Q: The target is a bacterial 2OG-Fe(II) oxygenase: MSNCSLIKQNGTVFLYPNLFDETEADRLYSELLIDIDWQQEHLKIYGKNVLLPRLTAWYGEKQYTYSGIEMQPRSWTESLLIIKSRIEPLSNTHFNSVLLNLYRDGNDSVSWHSDDEPELGKNPIIGSVSFGATRRFSLKHRYDRNLKRIDVELTHGSFLLMAEETQHYWLHQIPKTKKSTTPRINLTFRMIH

The starting minibinder is: MREEVRELFREIIRVMRRLGFADEMVSEVEAGFEEAMAKANPKDLEESKKTLRETIKFLRRFL

The predicted pose of the binder on its target:
């Protein structure tokens, strides 16, 4: 089966809608809900307590420094290794980091952005695995307003791969929706340099 | 120096909105910023730039 890129210029985006079949996806979803150390991160900004609007978790191999302190990621779980080993051959790369997001319902969202932090390198390969409720994923070109927006559904057990210059030329989002009232787990795999 | 701090703070607000924070939380953070700016001396402003850059980096990890 041939898989064609969802975008035709300035990058590459592949979608594998059934990388994990329903039975395996159900099992991994249930395991992740139990095994992942879900946190609602908080920080103080100008005296205000700010709670991130989603539950998240960070796993992997690469430490990072925040406020002069070296932060260690949580170590891969068995479920995460199963997922990682499945997607790495398709991505032709090694991933050393995953950010997990729990979208509790349709009000949880992320608006237009790119994965363009310097520690990801010039042309990062980003692997996005989804379990649970289906959510819309949208792509739009940063510069060429004549290119149509692309909307796809990130379904239970799906894998979306972004590669080449995508993060330089395209923005992506998960818009709010009133359709979904059930949770979605997203795993965003990256290589942190 | 004051304008540089304000520009970094505008980036905080942009990232918070991208992450999906409610308008009420954003408004509270804006009010706290304005209170801090009203009291800030040059040393406070310099320290604010470093803190804002670290905060931007931290928040962007969740995008």
């Amino acid at each position: 089966m041939s898989n064609c890129s969802l975008i035709k210029q300035n990058g590459t985006v592949f979608l594998y809608p059934n990388l994990f079949d329903e039975t395996e996806a159900d099992r991994l979803y249930s395991e992740l809900l139990i095994d992942i150390d879900w946190q609602q991160e908080h920080l103080k900004i100008y005296g205000k307590n700010v709670l991130l609007p989603r539950l998240t978790a960070w796993y992997g191999e690469k430490q990072y420094t925040y406020s002069g302190i070296e932060m260690q990621p949580r170590s891969w779980t068995e479920s995460l290794l199963i997922i990682k080993s499945r997607i790495e051959p398709l991505s032709n790369t090694h991933f050393n980091s995953v950010l997990l997001n729990l979208y509790r319902d349709g009000n949880d969202s992320v608006s237009w952005h790119s994965d363009d932090e310097p520690e990801l390198g010039k042309n990062p390969i980003i692997g996005s695995v989804s379990f649970g409720a289906t959510r819309r994923f949208s792509l739009k070109h940063r510069y060429d307003r004549n290119l149509k927006r692309i909307d796809v559904e990130l379904t239970h057990g799906s894998f979306l791969l972004m590669a080449e210059e995508t993060q330089h030329y395209w923005l992506h989002q998960i818009p709010k929706t009133k359709k979904s009232t059930t949770p979605r787990i997203n795993l965003t795999f990256r290589m942190i340099h | 120096m004051r304008e540089e701090v304000r520009e970094l703070f505008r980036e905080i607000i942009r990232v918070m909105r991208r992450l999906g924070f409610a308008d009420e939380m954003v408004s509270e953070v804006e009010a706290g910023f304005e209170e801090a700016m009203a009291k800030a001396n040059p040393k406070d402003l310099e320290e604010s730039k470093k803190t804002l850059r670290e905060t931007i980096k931290f928040l962007r990890r969740f995008l």

A: All structures and binding outcomes here are computed predictions, not measurements.

Q: Would you expect the binder mutations Phe9Ser, Glu54Ser and Arg60Glu to destabilise the complex?

A: Yes, it is predicted to be less stable. Both serines make hydrogen bonds, but Arg60's salt bridge to target Glu117 gives way to two neighbouring negative charges, which probably repel.

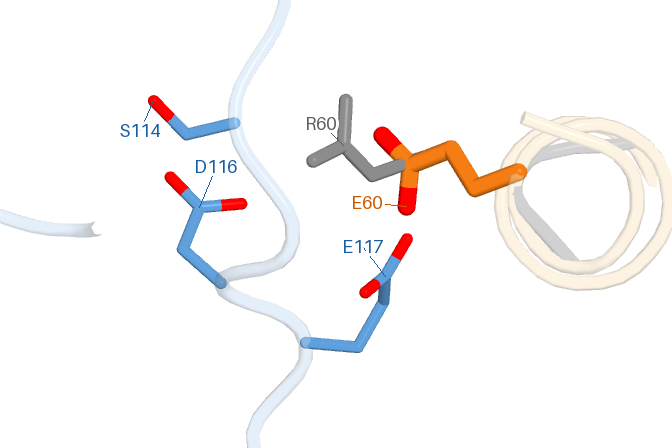
Arg60Glu (old side chain gray, new orange) with target Asp116 and Glu117 (blue). Dashes in these pictures mark polar contacts in a single prediction; some don't hold up in repeat predictions, and the text doesn't count them.

Q: Could Phe9Ser, Leu52Phe and Glu54Arg give the binder a tighter hold?

A: No, the predicted hold is much looser. Phe52 still meets target Tyr46, and Arg54 rests against target Ser67, but Ser9 loses Tyr46. Removing that aromatic contact may contribute.

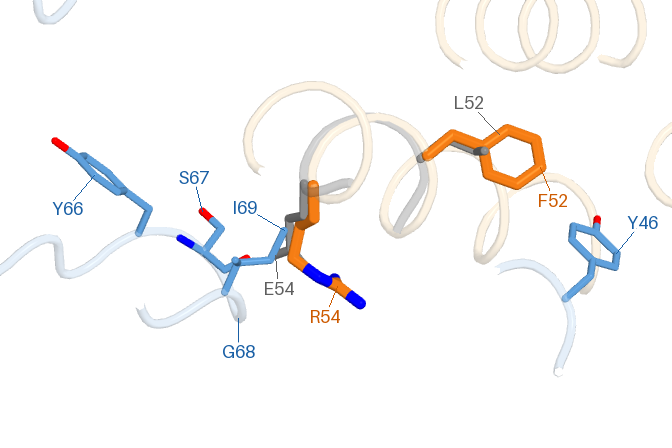
Glu54Arg and Leu52Phe with target Tyr46, Tyr66 and Ser67.

Q: Should the Arg18Gln, Gly32Ala and Phe62Tyr variant bind worse than its parent?

A: No, it is predicted to bind better and becomes the parent. Gln18 adds a hydrogen bond to target Trp112's backbone, Ala32 takes over contact with target Lys48, and Tyr62 keeps the old ring's partners. Alanine may also steady the second helix, though no mutation can be credited alone.

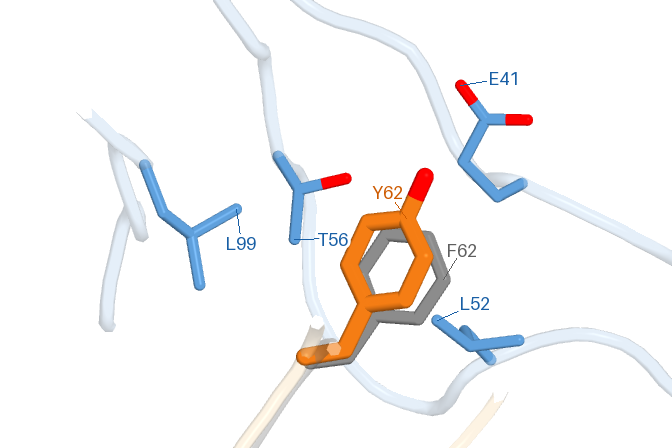
Phe62Tyr with target Glu41, Leu52, Thr56 and Leu99.

Q: Would Leu19Tyr, Lys57Ser and Leu59Ile destabilise the complex?

A: Yes, predicted stability falls sharply. Tyr19 reaches target Val110 and His113, but binder Tyr62 loses target Thr56 and its backbone hydrogen bond to target Arg54. The added ring may displace it.

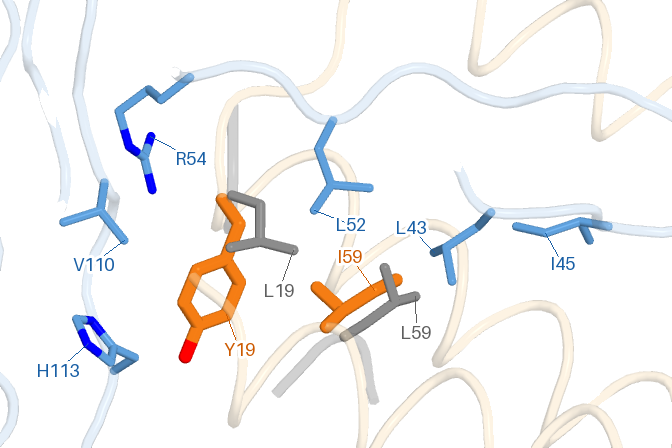
Leu19Tyr and Leu59Ile with target Leu43, Arg54, Val110 and His113.

Q: Could Lys57Ala, Arg60Lys and Arg61His tighten the hold?

A: No, the modelled hold is similar, so the parent stays. Salt bridges to target Asp116 and Glu119 disappear, but Lys60 still pairs with target Glu117, suggesting either positive side chain serves there.

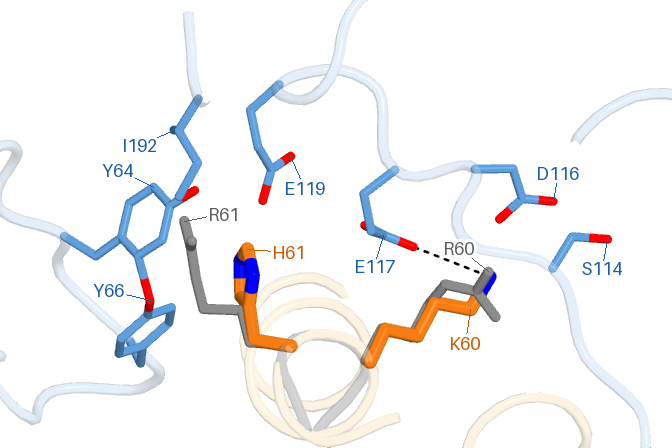
Arg61His and Arg60Lys with target Tyr64, Asp116, Glu117 and Glu119.

Q: Should Met16Leu, Glu54Arg and Tyr62Asn make binding worse?

A: Yes, the prediction is worse than the parent's. Asn62 keeps its backbone hydrogen bond but loses target Glu41, Thr56 and Leu99. A small amide probably cannot fill the ring's space.

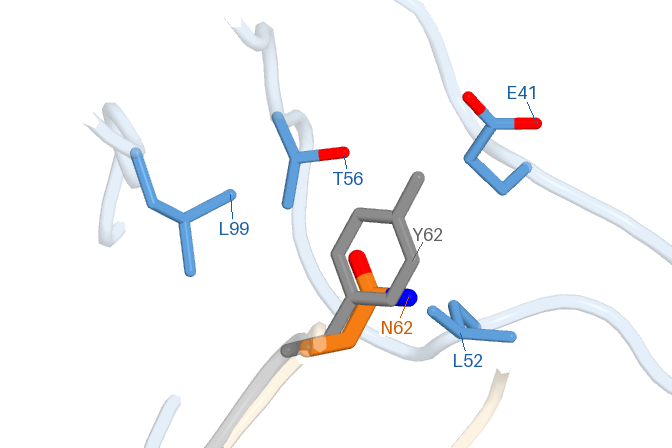
Tyr62Asn with target Glu41, Leu52, Thr56 and Leu99.

Q: Would you expect Leu19Gly, Gly20Asn and Glu54Gln to destabilise the complex?

A: Yes, a large loss is predicted. Asn20 gains hydrogen bonds to target Ser109 and Ser111, while binder Arg61 loses a salt bridge. The contacts explain little; moving glycine may disturb the turn after the first helix.

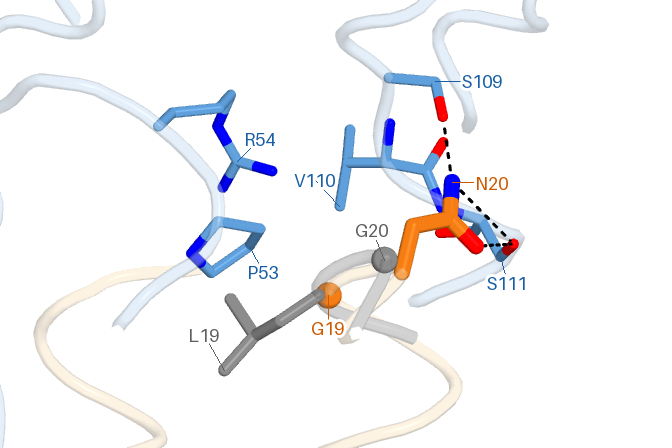
Gly20Asn and Leu19Gly with target Arg54, Ser109 and Ser111.

Q: Could Glu28Leu, Leu52Lys and Leu59Ile give a tighter hold?

A: No, a far looser one is predicted. Lys52 hydrogen-bonds to target Tyr46 but puts charge where leucine offered a nonpolar surface, and Ile59 nearly loses target Leu43. Either could weaken hydrophobic packing.

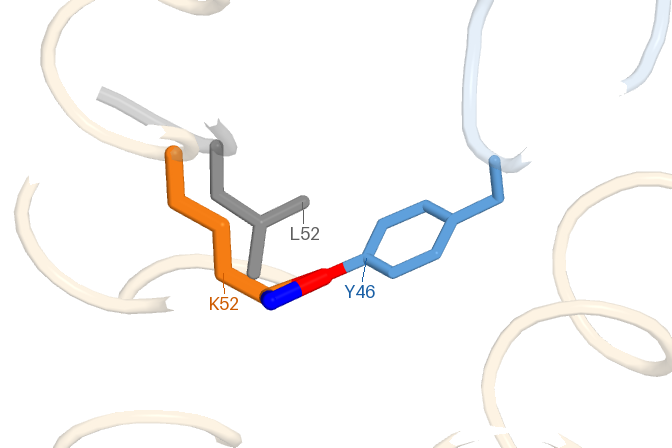
Leu52Lys with target Tyr46.

Q: Should the Leu19Met, Glu28Ile and Ala32Ile variant bind worse?

A: No, predicted binding is about the same, and the parent is kept. Met19 picks up target Leu52 and Ile32 adds target Tyr46, perhaps offsetting contacts lost by binder Thr55 and Phe58.

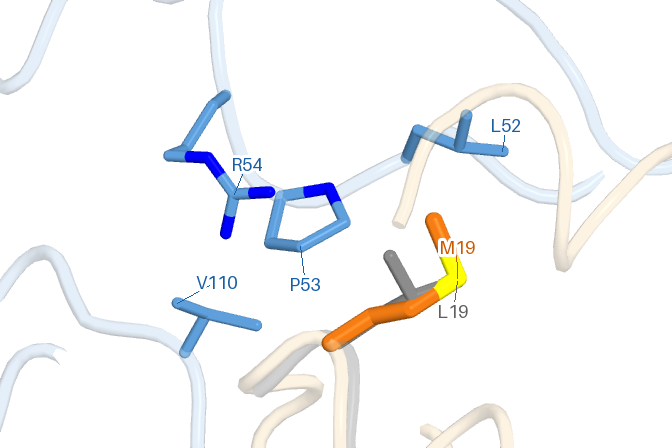
Leu19Met with target Leu52 and Arg54.

Q: Would Leu19Tyr, Ala32Tyr and Phe33Gln destabilise the complex?

A: Yes, severely, according to the prediction. Tyr32 reaches target Tyr46, but binder positions 33 and 52 leave it. As in the earlier Leu19Tyr step, binder Tyr62 loses its hydrogen bond to target Arg54, again suggesting crowding.

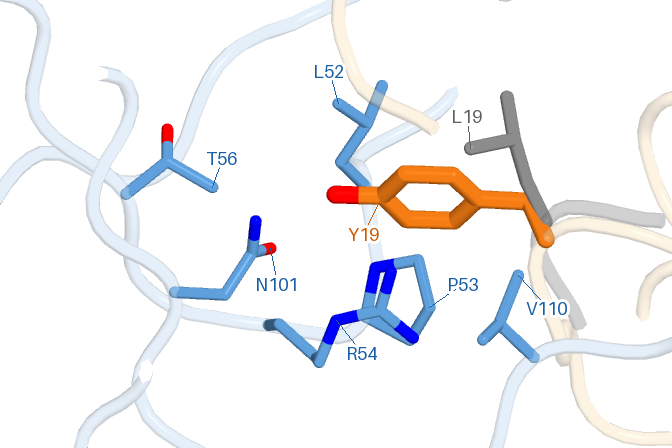
Leu19Tyr with target Leu52, Pro53 and Arg54.

Q: Could Leu52Ala, Arg60Tyr and Leu63Thr strengthen the hold?

A: No, the computed hold is much weaker. Ala52 hardly reaches target Tyr46, and uncharged Tyr60 gives up the salt bridges to target Asp116 and Glu117. Binder Gln18 and Leu19 also lose their hydrogen bonds, suggesting a wider shift.

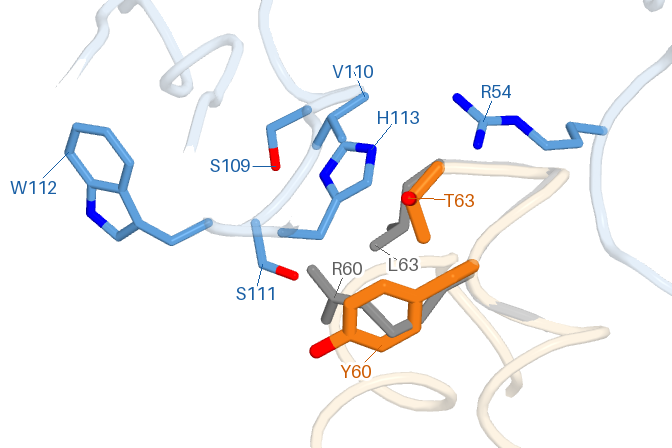
Leu63Thr and Arg60Tyr, with the parent overlaid on the new pose, beside target Val110 and His113.

Q: Should Ser48Asp, Lys57Ala and Arg61Met make binding worse?

A: No, better binding is predicted, and this becomes the parent. Asp48 hydrogen-bonds to target Tyr46, which serine only grazed, and Ala57 meets target Ser67 and Ile69. Met61 trades a salt bridge for target Trp58, Ile69 and Met71, a hydrophobic patch that plausibly suits its flexible, nonpolar chain. The individual contributions remain unresolved.

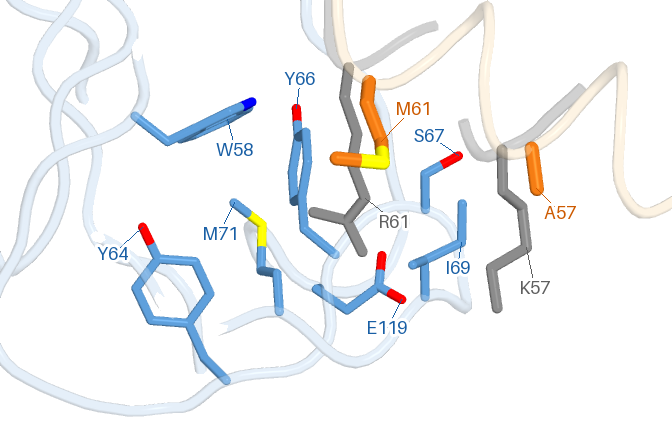
Arg61Met and Lys57Ala with target Trp58, Ser67, Ile69 and Met71.

Q: Would you expect Phe9Trp, Ala32Glu and Met61Asn to destabilise the complex?

A: Yes, modelled stability drops steeply. Trp9 adds target Ile45, but Asn61 loses target Ile69 and Met71, probably being too short and polar for them.

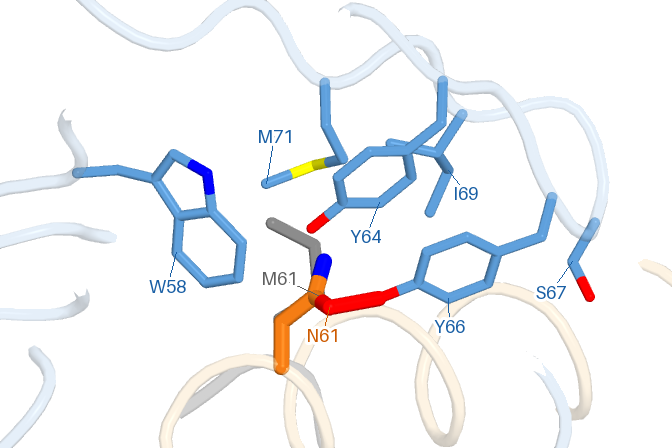
Met61Asn with target Trp58, Tyr66, Ile69 and Met71.

Q: Could Ala36Leu, Met61Asn and Leu63Phe tighten the hold?

A: No, the expected hold is far looser. Leu36 and Phe63 keep the old partners, whereas Asn61 abandons the hydrophobic patch for target Tyr66. Hydrogen bonds lost by binder Asp48, Ala57 and Tyr62 may add to the cost.

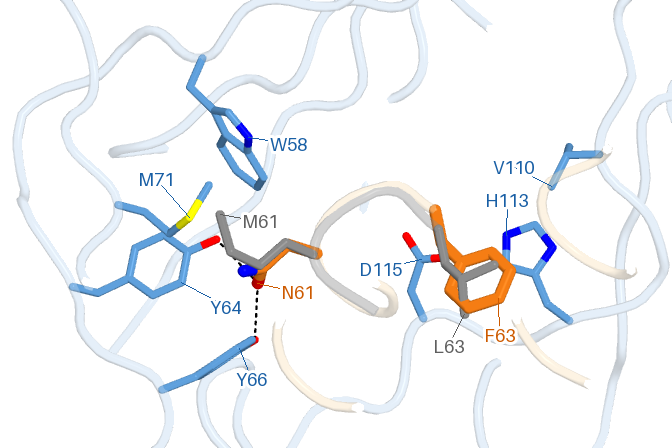
Met61Asn and Leu63Phe with target Trp58, Tyr66, Val110 and His113.

Q: Should the Phe33Leu, Asp48Ala and Ala57Asn variant bind worse than the parent?

A: Yes, it is predicted to bind much worse. Ala48 cannot keep aspartate's hydrogen bond to target Tyr46, and Asn57 loses target Ser67 and Ile69, so both patches probably suffer.

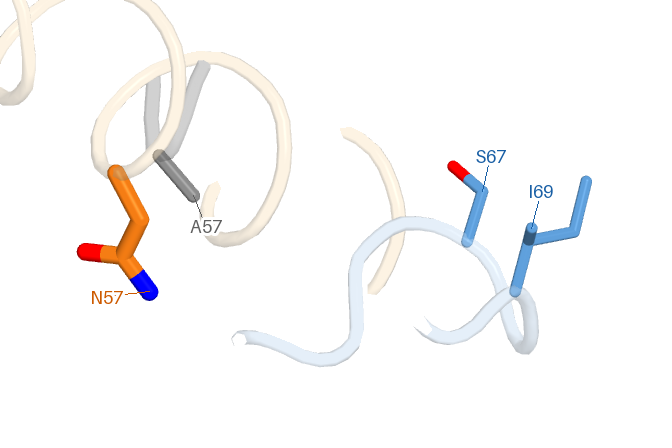
Ala57Asn with target Ser67 and Ile69.

Q: Which design comes out best?

A: The one carrying Arg18Gln, Gly32Ala, Ser48Asp, Lys57Ala, Arg61Met and Phe62Tyr, which has a confidently modelled interface and better predicted binding than the start: MREEVRELFREIIRVMRQLGFADEMVSEVEAAFEEAMAKANPKDLEEDKKTLRETIAFLRMYL

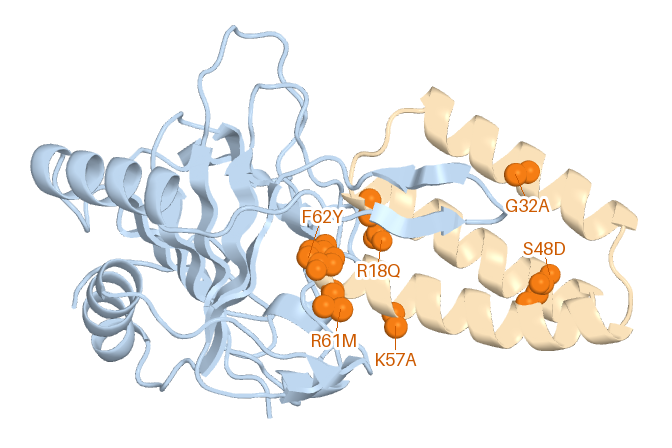
The final complex, with the target pale blue, the binder pale orange and mutated side chains as orange spheres.

Q: What does this target want from a binder?

A: The predictions favor surrounding target Tyr46 with binder Phe9, Phe33 and Leu52, plus a hydrogen bond from binder Asp48. Along the binder's third helix, they favor small Ala57, nonpolar Phe58 and Leu59 against target Leu43, a positive residue at 60 facing target Glu117, methionine at 61 on the hydrophobic patch, and an aromatic ring at 62. Binder positions 18 and 19 supply backbone hydrogen bonds, while binder Phe21 covers target Val50 through Pro53.

Because mutations come in groups, the warnings are inferences: avoid serine at binder position 9, glycine or tyrosine at 19, replacing leucine at 52, losing the positive charge at 60, and asparagine at 61 or 62.